# Substitutions in a minibinder for glycine cleavage system H protein

The target is glycine cleavage system H protein from Actinomycetota.

Target sequence: MNIPEDLMYSADHQWIRVEEDGVIRIGVTDYAQDALGEVVFVDLPEIDLEIEKGNMLGEVESSKSVSEISAPMSGKIIEINDDLEVYPMKINEDPYGEGWICLMRTDGSNPIDVLLDADSYRLILEG

Starting binder: GEEYRRNRVTFNVVLPGRGRTLFIRMRLKRSPNFMDKFRDRVRRILRKQFPDISPEELERVVEELARQVQ

Co-folded model of the target and the binder:
């Protein structure tokens, strides 16, 4: 299972890349896409949605199940990967790259205070 | 169940002379600004998928899809 060392993670199997200007990029992990199976539909959030950590920002539907996407931090959605409305399988094929879901500008919280590093996330998977 | 499929649409976009069919799958989230947001999402998708699309062809397709969800 691929767990890039340069990303941060949530317990809900999301990866987070810290970018410039208080922006984070959010997607689902390799573990999550493997557990989901073939993704057929993604319900993306609206741009400008303001959301609190833990609330639902979208959904991913596979041939097997529907999984909620929870906000890993509080903030405002500033961009979405609307490529997923045409090619939802990008989540399976390239979860850490083309399978990204959205960008959020955070409310000023420090990611290090709320998110897991790769080693901590790996421990959750190992259980 | 059935809630996750409410307001879900699939658009079948065929542009003459381009040799591919584009399927766009989205959930419609009705709001006062829905039509403007819908047009913007469709424009972004079409520009990305057809980088050489003319402004005239782009707006024609956008308005055709907008009519379908009006």
């Amino acid at each position: 299972m691929n767990i890039p060392e340069d990303l941060m993670y949530s317990a809900d199997h999301q990866w987070i890349r810290v970018e410039e200007d208080g922006v984070i990029r959010i997607g689902v992990t390799d573990y999550a896409q493997d557990a989901l199976g073939e993704v057929v539909f993604v319900d993306l959030p609206e741009i400008d949605l303001e959301i609190e950590k833990g609330n639902m920002l979208g959904e991913v539907e596979s041939s097997k199940s529907v999984s909620e996407i929870s906000a890993p931090m509080s903030g405002k959605i500033i961009e979405i990967n609307d490529d997923l409305e045409v090619y939802p399988m990008k989540i399976n094929e390239d979860p850490y790259g083309e399978g990204w879901i959205c960008l959020m500008r955070t409310d000023g919280s420090n990611p290090i205070d709320v998110l897991l590093d790769a080693d901590s996330y790996r421990l959750i998977l190992e259980g | 169940g059935e809630e996750y499929r409410r307001n879900r649409v699939t658009f079948n976009v065929v542009l003459p002379g381009r040799g591919r069919t584009l399927f766009i799958r989205m959930r419609l989230k009705r709001s006062p600004n829905f039509m403007d947001k819908f047009r913007d999402r469709v424009r972004r998708i079409l520009r990305k998928q057809f980088p050489d699309i003319s402004p005239e062809e782009l707006e024609r397709v956008v308005e055709e899809l907008a009519r379908q969800v009006q």

All structures and binding outcomes here are computed predictions, and none comes from an experiment.

## Trial 1: R8→F/F23→W/R41→G/I45→V

Binder R8 lies against target F41 and pairs with E61, while binder F23 grazes target E85 and V86. On the second helix, R41 pairs with target E85, and I45 touches target D82. What happens when all four change?

Prediction: Predicted affinity decreases sharply, and the binder cannot be placed reliably. Losing both salt bridges is a plausible cause, and glycine may also weaken the helix.

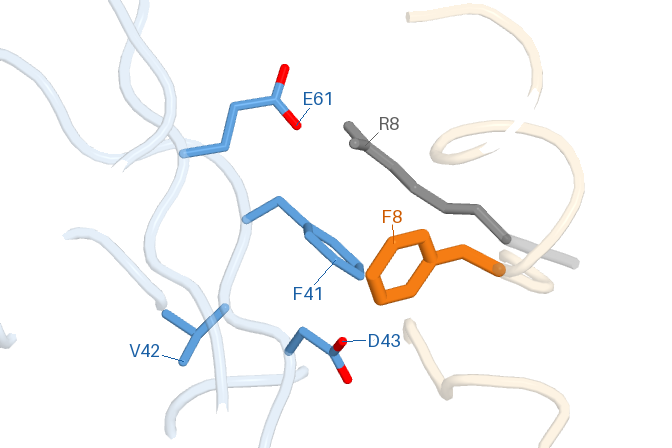
R8→F overlaid on the earlier pose near target F41 and E61, with the old side chain gray, the new one orange and target residues blue. These views use one predicted model apiece and draw its polar contacts as dashes; only those that persist from model to model count as bonds in the text.

## Trial 2: Y4→P/R20→S/L22→V/I24→Y

Binder Y4, in the first helix, touches target E61 and V66. Along the second strand, R20 hydrogen-bonds to target Y87, L22 meets target V86, and I24 brushes target E85 and V86. How do these replacements fare?

Prediction: They are predicted to be very damaging, leaving no dependable binding arrangement. Proline may distort the helix, while serine and valine may fall short of the old partners.

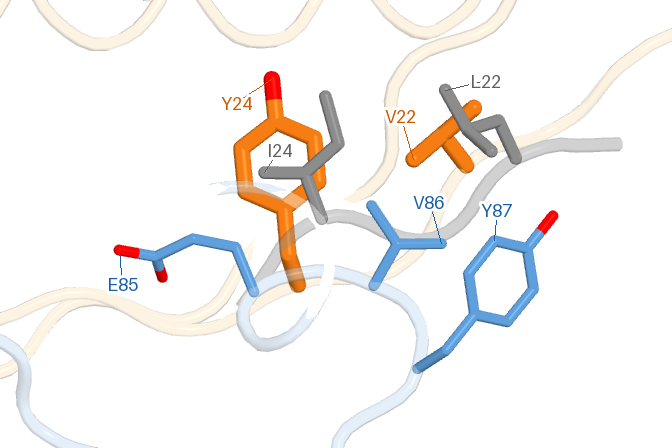
I24→Y and L22→V beside target E85, V86 and Y87.

## Trial 3: R8→F/K29→L

Binder R8 contacts target F41 and E61. On the second strand, K29 pairs with target D43, hydrogen-bonds to the L44 backbone and touches E46. What follows when both become hydrophobic?

Prediction: The variant is far inferior by the score, and its placement is uncertain. Neither new side chain can pair with a carboxylate, which probably matters on this acidic surface.

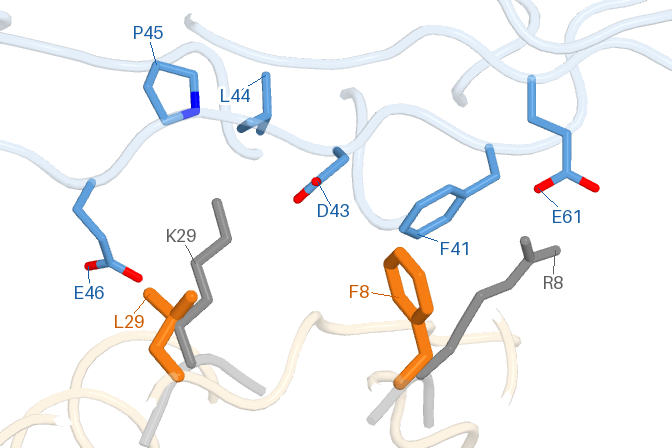
K29→L and R8→F near target F41, D43, E46 and E61.

## Trial 4: R44→F/I45→V

From the binder's second helix, R44 forms a salt bridge with target D82, and I45 rests against the same aspartate. What do an aromatic ring and a shorter side chain do here?

Prediction: The predicted effect is strongly negative, with no trustworthy model of the complex. The likely cost is the lost charge pair, looser packing or both.

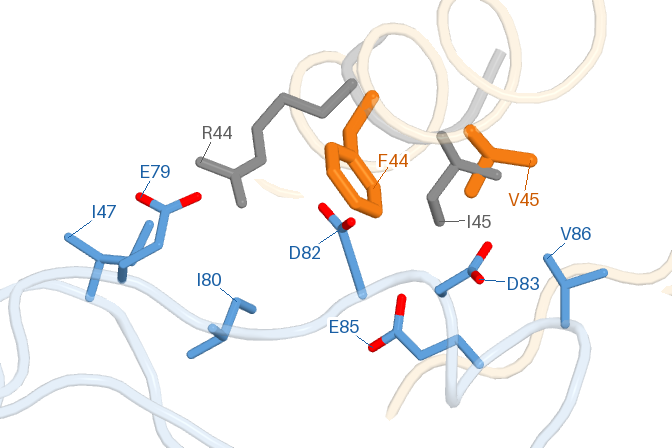
R44→F and I45→V overlaid on the earlier pose near target E79, D82 and V86.

## Trial 5: K48→R/Q49→E

Farther along that helix, binder K48 touches target D83, and binder Q49 hydrogen-bonds to it. What is the effect of arginine and glutamate?

Prediction: Predicted affinity increases, making this the best design so far. R48 forms salt bridges with target D82 and D83. E49 lies against target Y87 and hydrogen-bonds to it, though close to the like charge of D83. Arginine's broad charged group may outweigh that repulsion, but the two substitutions are not tested apart.

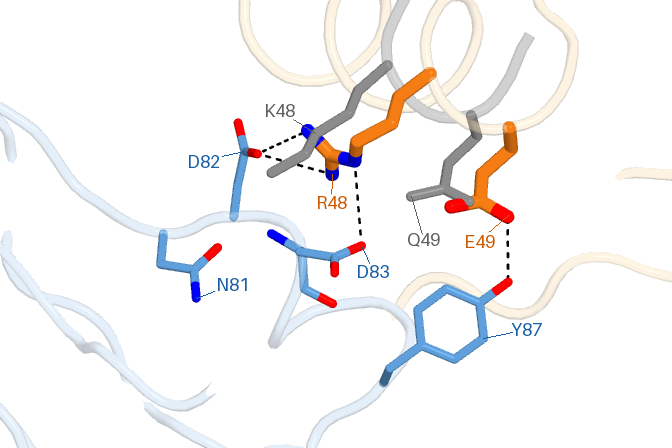
Q49→E and K48→R beside target D82, D83 and Y87.

## Trial 6: Y4→W/K29→P

In the best design so far, Y4 touches target V66, and K29 engages target D43, L44 and E46. How do tryptophan and proline compare?

Prediction: The pair is predicted to be harmful. W4 rests on target E59 and R41 gains packing against target E85, but P29 retains only the contact with target E46. The new packing may not repay the lysine's lost polar bonds in this setting.

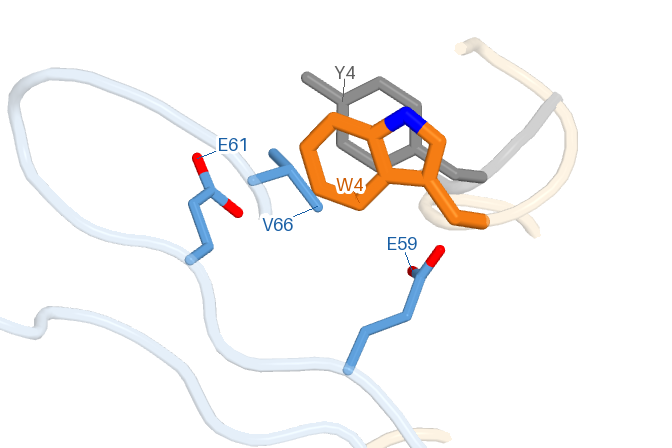
Y4→W near target E59, E61 and V66.

## Trial 7: Y4→W/F23→Y/K37→L/R48→K

Binder Y4 meets target V66, and F23 skims target E85 and V86. On the second helix, K37 pairs with target E46, and R48 with target D82 and D83. What does this combination do?

Prediction: Predicted affinity decreases. W4 spreads over target E59, E61 and V66, and Y23 remains peripheral. L37 loses its salt bridge, and K48 pairs only with target D83, so reduced charge pairing may be responsible.

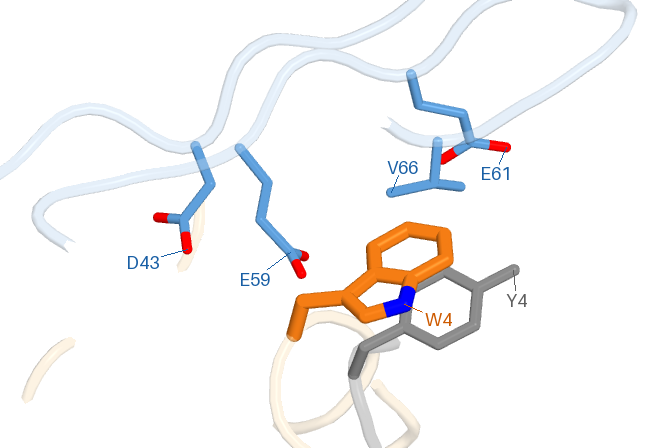
Y4→W among target D43, E59, E61 and V66.

## Trial 8: R41→Q/I45→R

Binder R41 now bridges target E46 and E85, while I45 touches target D82. What if the positive charge moves one helical turn along?

Prediction: The move is predicted to be severely damaging, and no reliable pose emerges. Glutamine cannot replace the salt bridges, and arginine may crowd the space isoleucine fills.

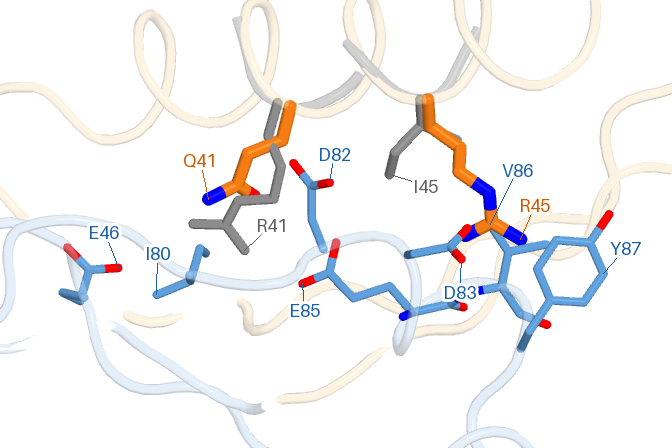
R41→Q and I45→R overlaid on the earlier pose near target E46, D82 and E85.

## Trial 9: K37→A/R48→K/D52→N/V61→L

Binder K37 pairs with target E46, and R48 with target D82 and D83. Binder D52, in a loop, and V61, in the third helix, have no stable target contact. How does this set perform?

Prediction: By the score it is much inferior. A37 loses target E46, K48 keeps only target D83, and N52 and L61 stay unengaged. Lost salt bridges may contribute, but the contacts do not explain the size of the drop.

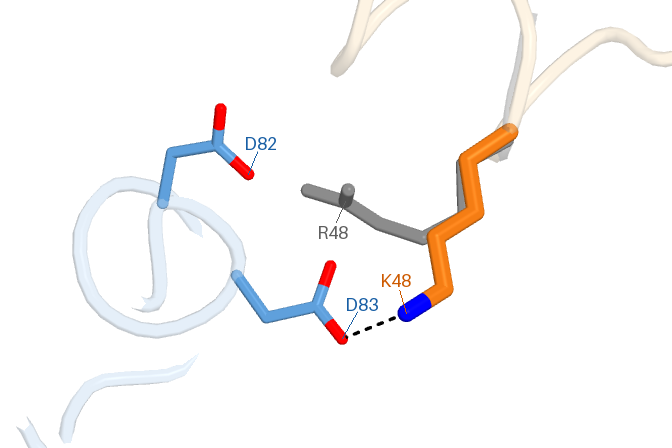
R48→K beside target D82 and D83.

## Trial 10: F23→P/P32→S/K37→A/R48→K

Binder F23 grazes target E85 and V86, and loop residue P32 has no regular partner. What if they change alongside K37 and R48, the partners of target E46, D82 and D83?

Prediction: The predicted effect is negative. P23 and S32 remain peripheral, A37 loses target E46, and K48 pairs only with target D83. New contacts from binder R25, S31 and R41 to target V86, E46 and I80, respectively, apparently do not compensate.

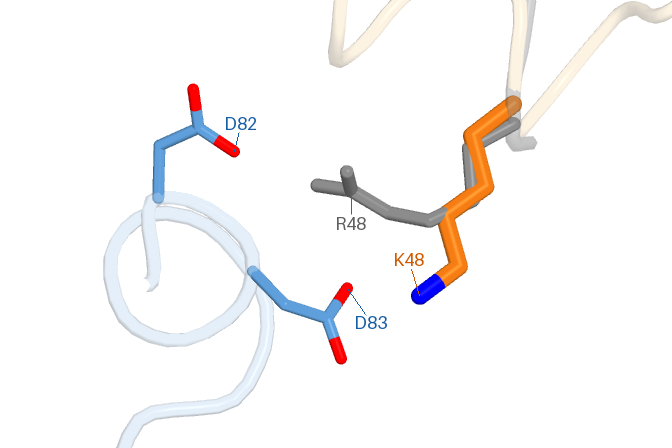
R48→K with target D82 and D83.

## Trial 11: Y4→K/F23→Y

Binder Y4 leans on target V66, and F23 lightly touches target E85 and V86. What comes of adding a charge at one site and a hydroxyl at the other?

Prediction: The pair is predicted to be helpful and is carried forward. K4 forms a salt bridge with target E59, while Y23 makes the same faint contacts as before. The new charge pair is the likelier explanation, though it is not isolated.

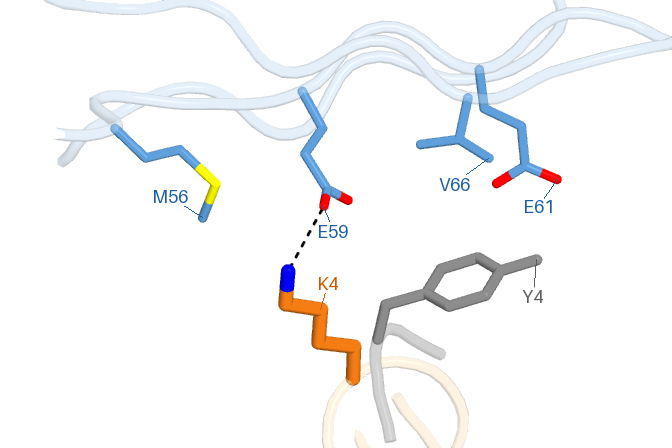
Y4→K near target M56, E59, E61 and V66.

## Trial 12: K4→W/V9→I/P16→R/K29→P

Binder K4 pairs with target E59, and K29 engages target D43, L44 and E46. V9 and P16, on the binder's first strand, lack lasting target contacts. What results from replacing all four?

Prediction: Predicted affinity increases, and all four are kept. W4 hydrogen-bonds to target D43 and lies across M56, L57, G58 and E59. P29 touches target E46, while I9 and R16 stay unengaged.

Binder R8 leaves target F41 and E61 for D43, R5 pairs with target E59, and the G1 backbone bonds to target E68. The arginines thus take over the lysines' acidic partners, which may explain why W4 and P29 fare better than in trial 6.

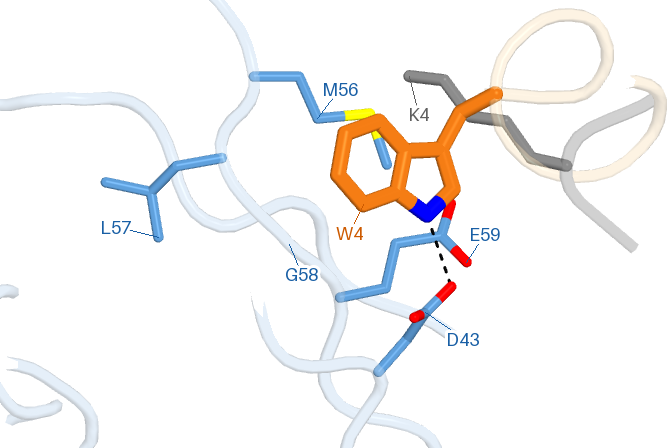
K4→W near target D43, M56 and E59, with the old binder overlaid on the new pose.

## Trial 13: K37→L/V61→L

Binder K37 now only brushes target E46, and V61 has no steady partner on the target. What do two leucines change?

Prediction: They are predicted to be harmless but offer no clear gain, and are not kept. Neither contacts the target steadily. R5 gains packing on target E59, while I45 loses a contact with target V86. With its salt bridge already gone, K37 seems dispensable.

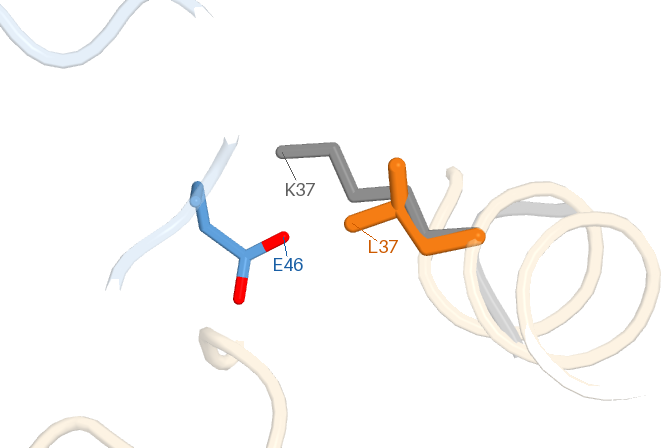
K37→L near target E46.

## Trial 14: W4→Y/P29→K/R48→K/E49→H

Binder W4 covers target D43 and M56 through E59, and P29 touches target E46. R48 bridges target D82 and D83, and E49 bonds to target Y87. How does this variant compare?

Prediction: It is inferior by the score. Y4 misses target L57 and G58, K29 makes a backbone hydrogen bond to target E46, and K48 forms a salt bridge only with target D82. H49 bonds to target D83 and touches Y87. Binder R41 also loses its bridge to target E46, and I45 its contact with target V86. These losses probably outweigh the relief of repulsion at position 49.

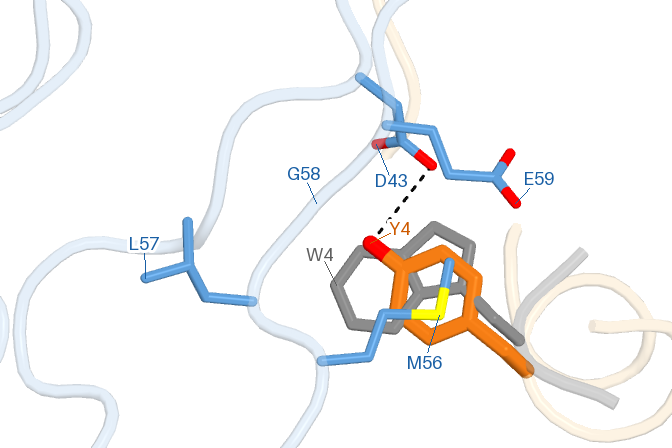
W4→Y beside target D43, M56, L57, G58 and E59.

## Trial 15: R5→Y/R25→H/L28→Q/I45→R

Binder R5 pairs with target E59, while R25 lies on target F41 and shares a backbone hydrogen bond with E85. L28 grazes target E46, and I45 meets target D82 and V86. What is the combined effect?

Prediction: Predicted affinity decreases steeply, and the binder's position becomes uncertain. Arginine at 45 accompanies a large drop, as in trial 8, although the lost R5 salt bridge or altered strand packing could also be responsible.

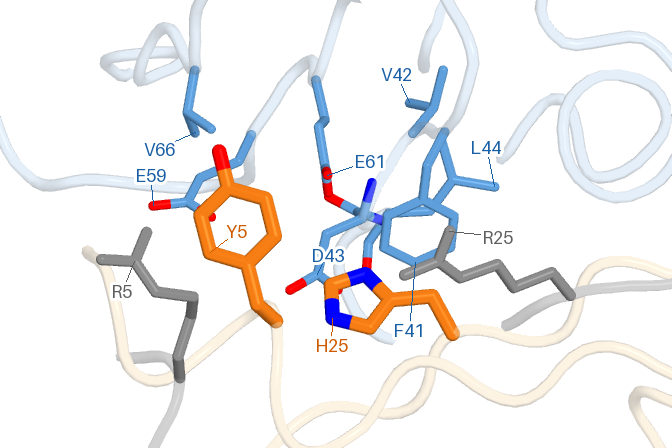
R25→H and R5→Y overlaid on the earlier pose near target F41, E59 and E61.

## Trial 16: P32→G/F34→T/K37→L/V61→L

Binder P32 in the loop, F34 in the second helix and V61 in the third make no persistent target contact, and K37 skims target E46. What happens when these outlying residues change?

Prediction: The set is predicted to be advantageous and is kept. No new residue steadily touches the target, so contacts do not explain the gain. The leucines alone are neutral in trial 13, which suggests a role for G32 or T34, perhaps through the shape of the loop.

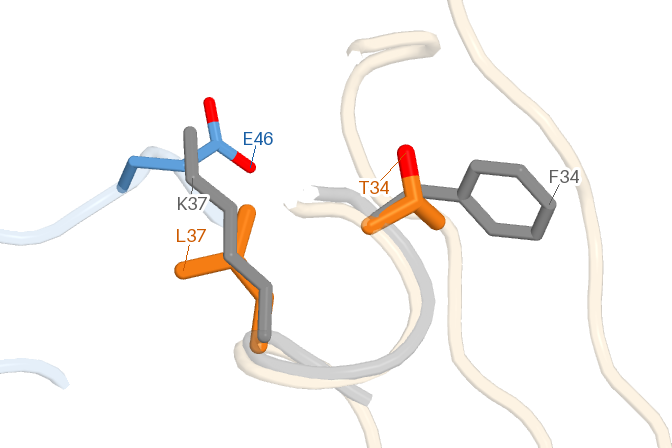
K37→L and F34→T near target E46.

## The design with Y4→W/V9→I/P16→R/F23→Y/K29→P/P32→G/F34→T/K37→L/K48→R/Q49→E/V61→L

The overall best design builds on trials 5, 11, 12 and 16. It is far superior to the start by the score, and its interface is modelled with confidence.

Final binder: GEEWRRNRITFNVVLRGRGRTLYIRMRLPRSGNTMDLFRDRVRRILRREFPDISPEELERLVEELARQVQ

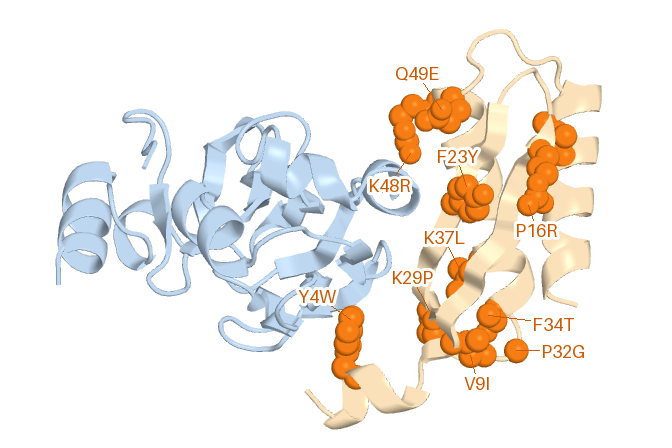
The final complex, with the target pale blue, the binder pale orange and side chains that differ from the start as orange spheres.

The predictions favor arginines placed against this target's acidic residues. Binder R5, R8, R25 and R27 serve the patch of target D43, E46, E59 and E61, with R25 and R27 also lying on target F41. On the second helix, R41, R44 and R48 serve target E79, D82, D83 and E85. At position 48, arginine bridges both aspartates where lysine bridges at most one.

Around these charges, the favored design packs W4 on target D43, M56 and G58, sets hydrophobic I24 and I45 against target V86, and hydrogen-bonds R20 and E49 to target Y87. Its R25 backbone bonds to that of target E85.

The predictions disfavor removing salt bridges unless another residue takes over, returning to lysine at 48, and placing valine or arginine at 45. Each caution rests on substitutions made in groups, so it is less certain for any single residue.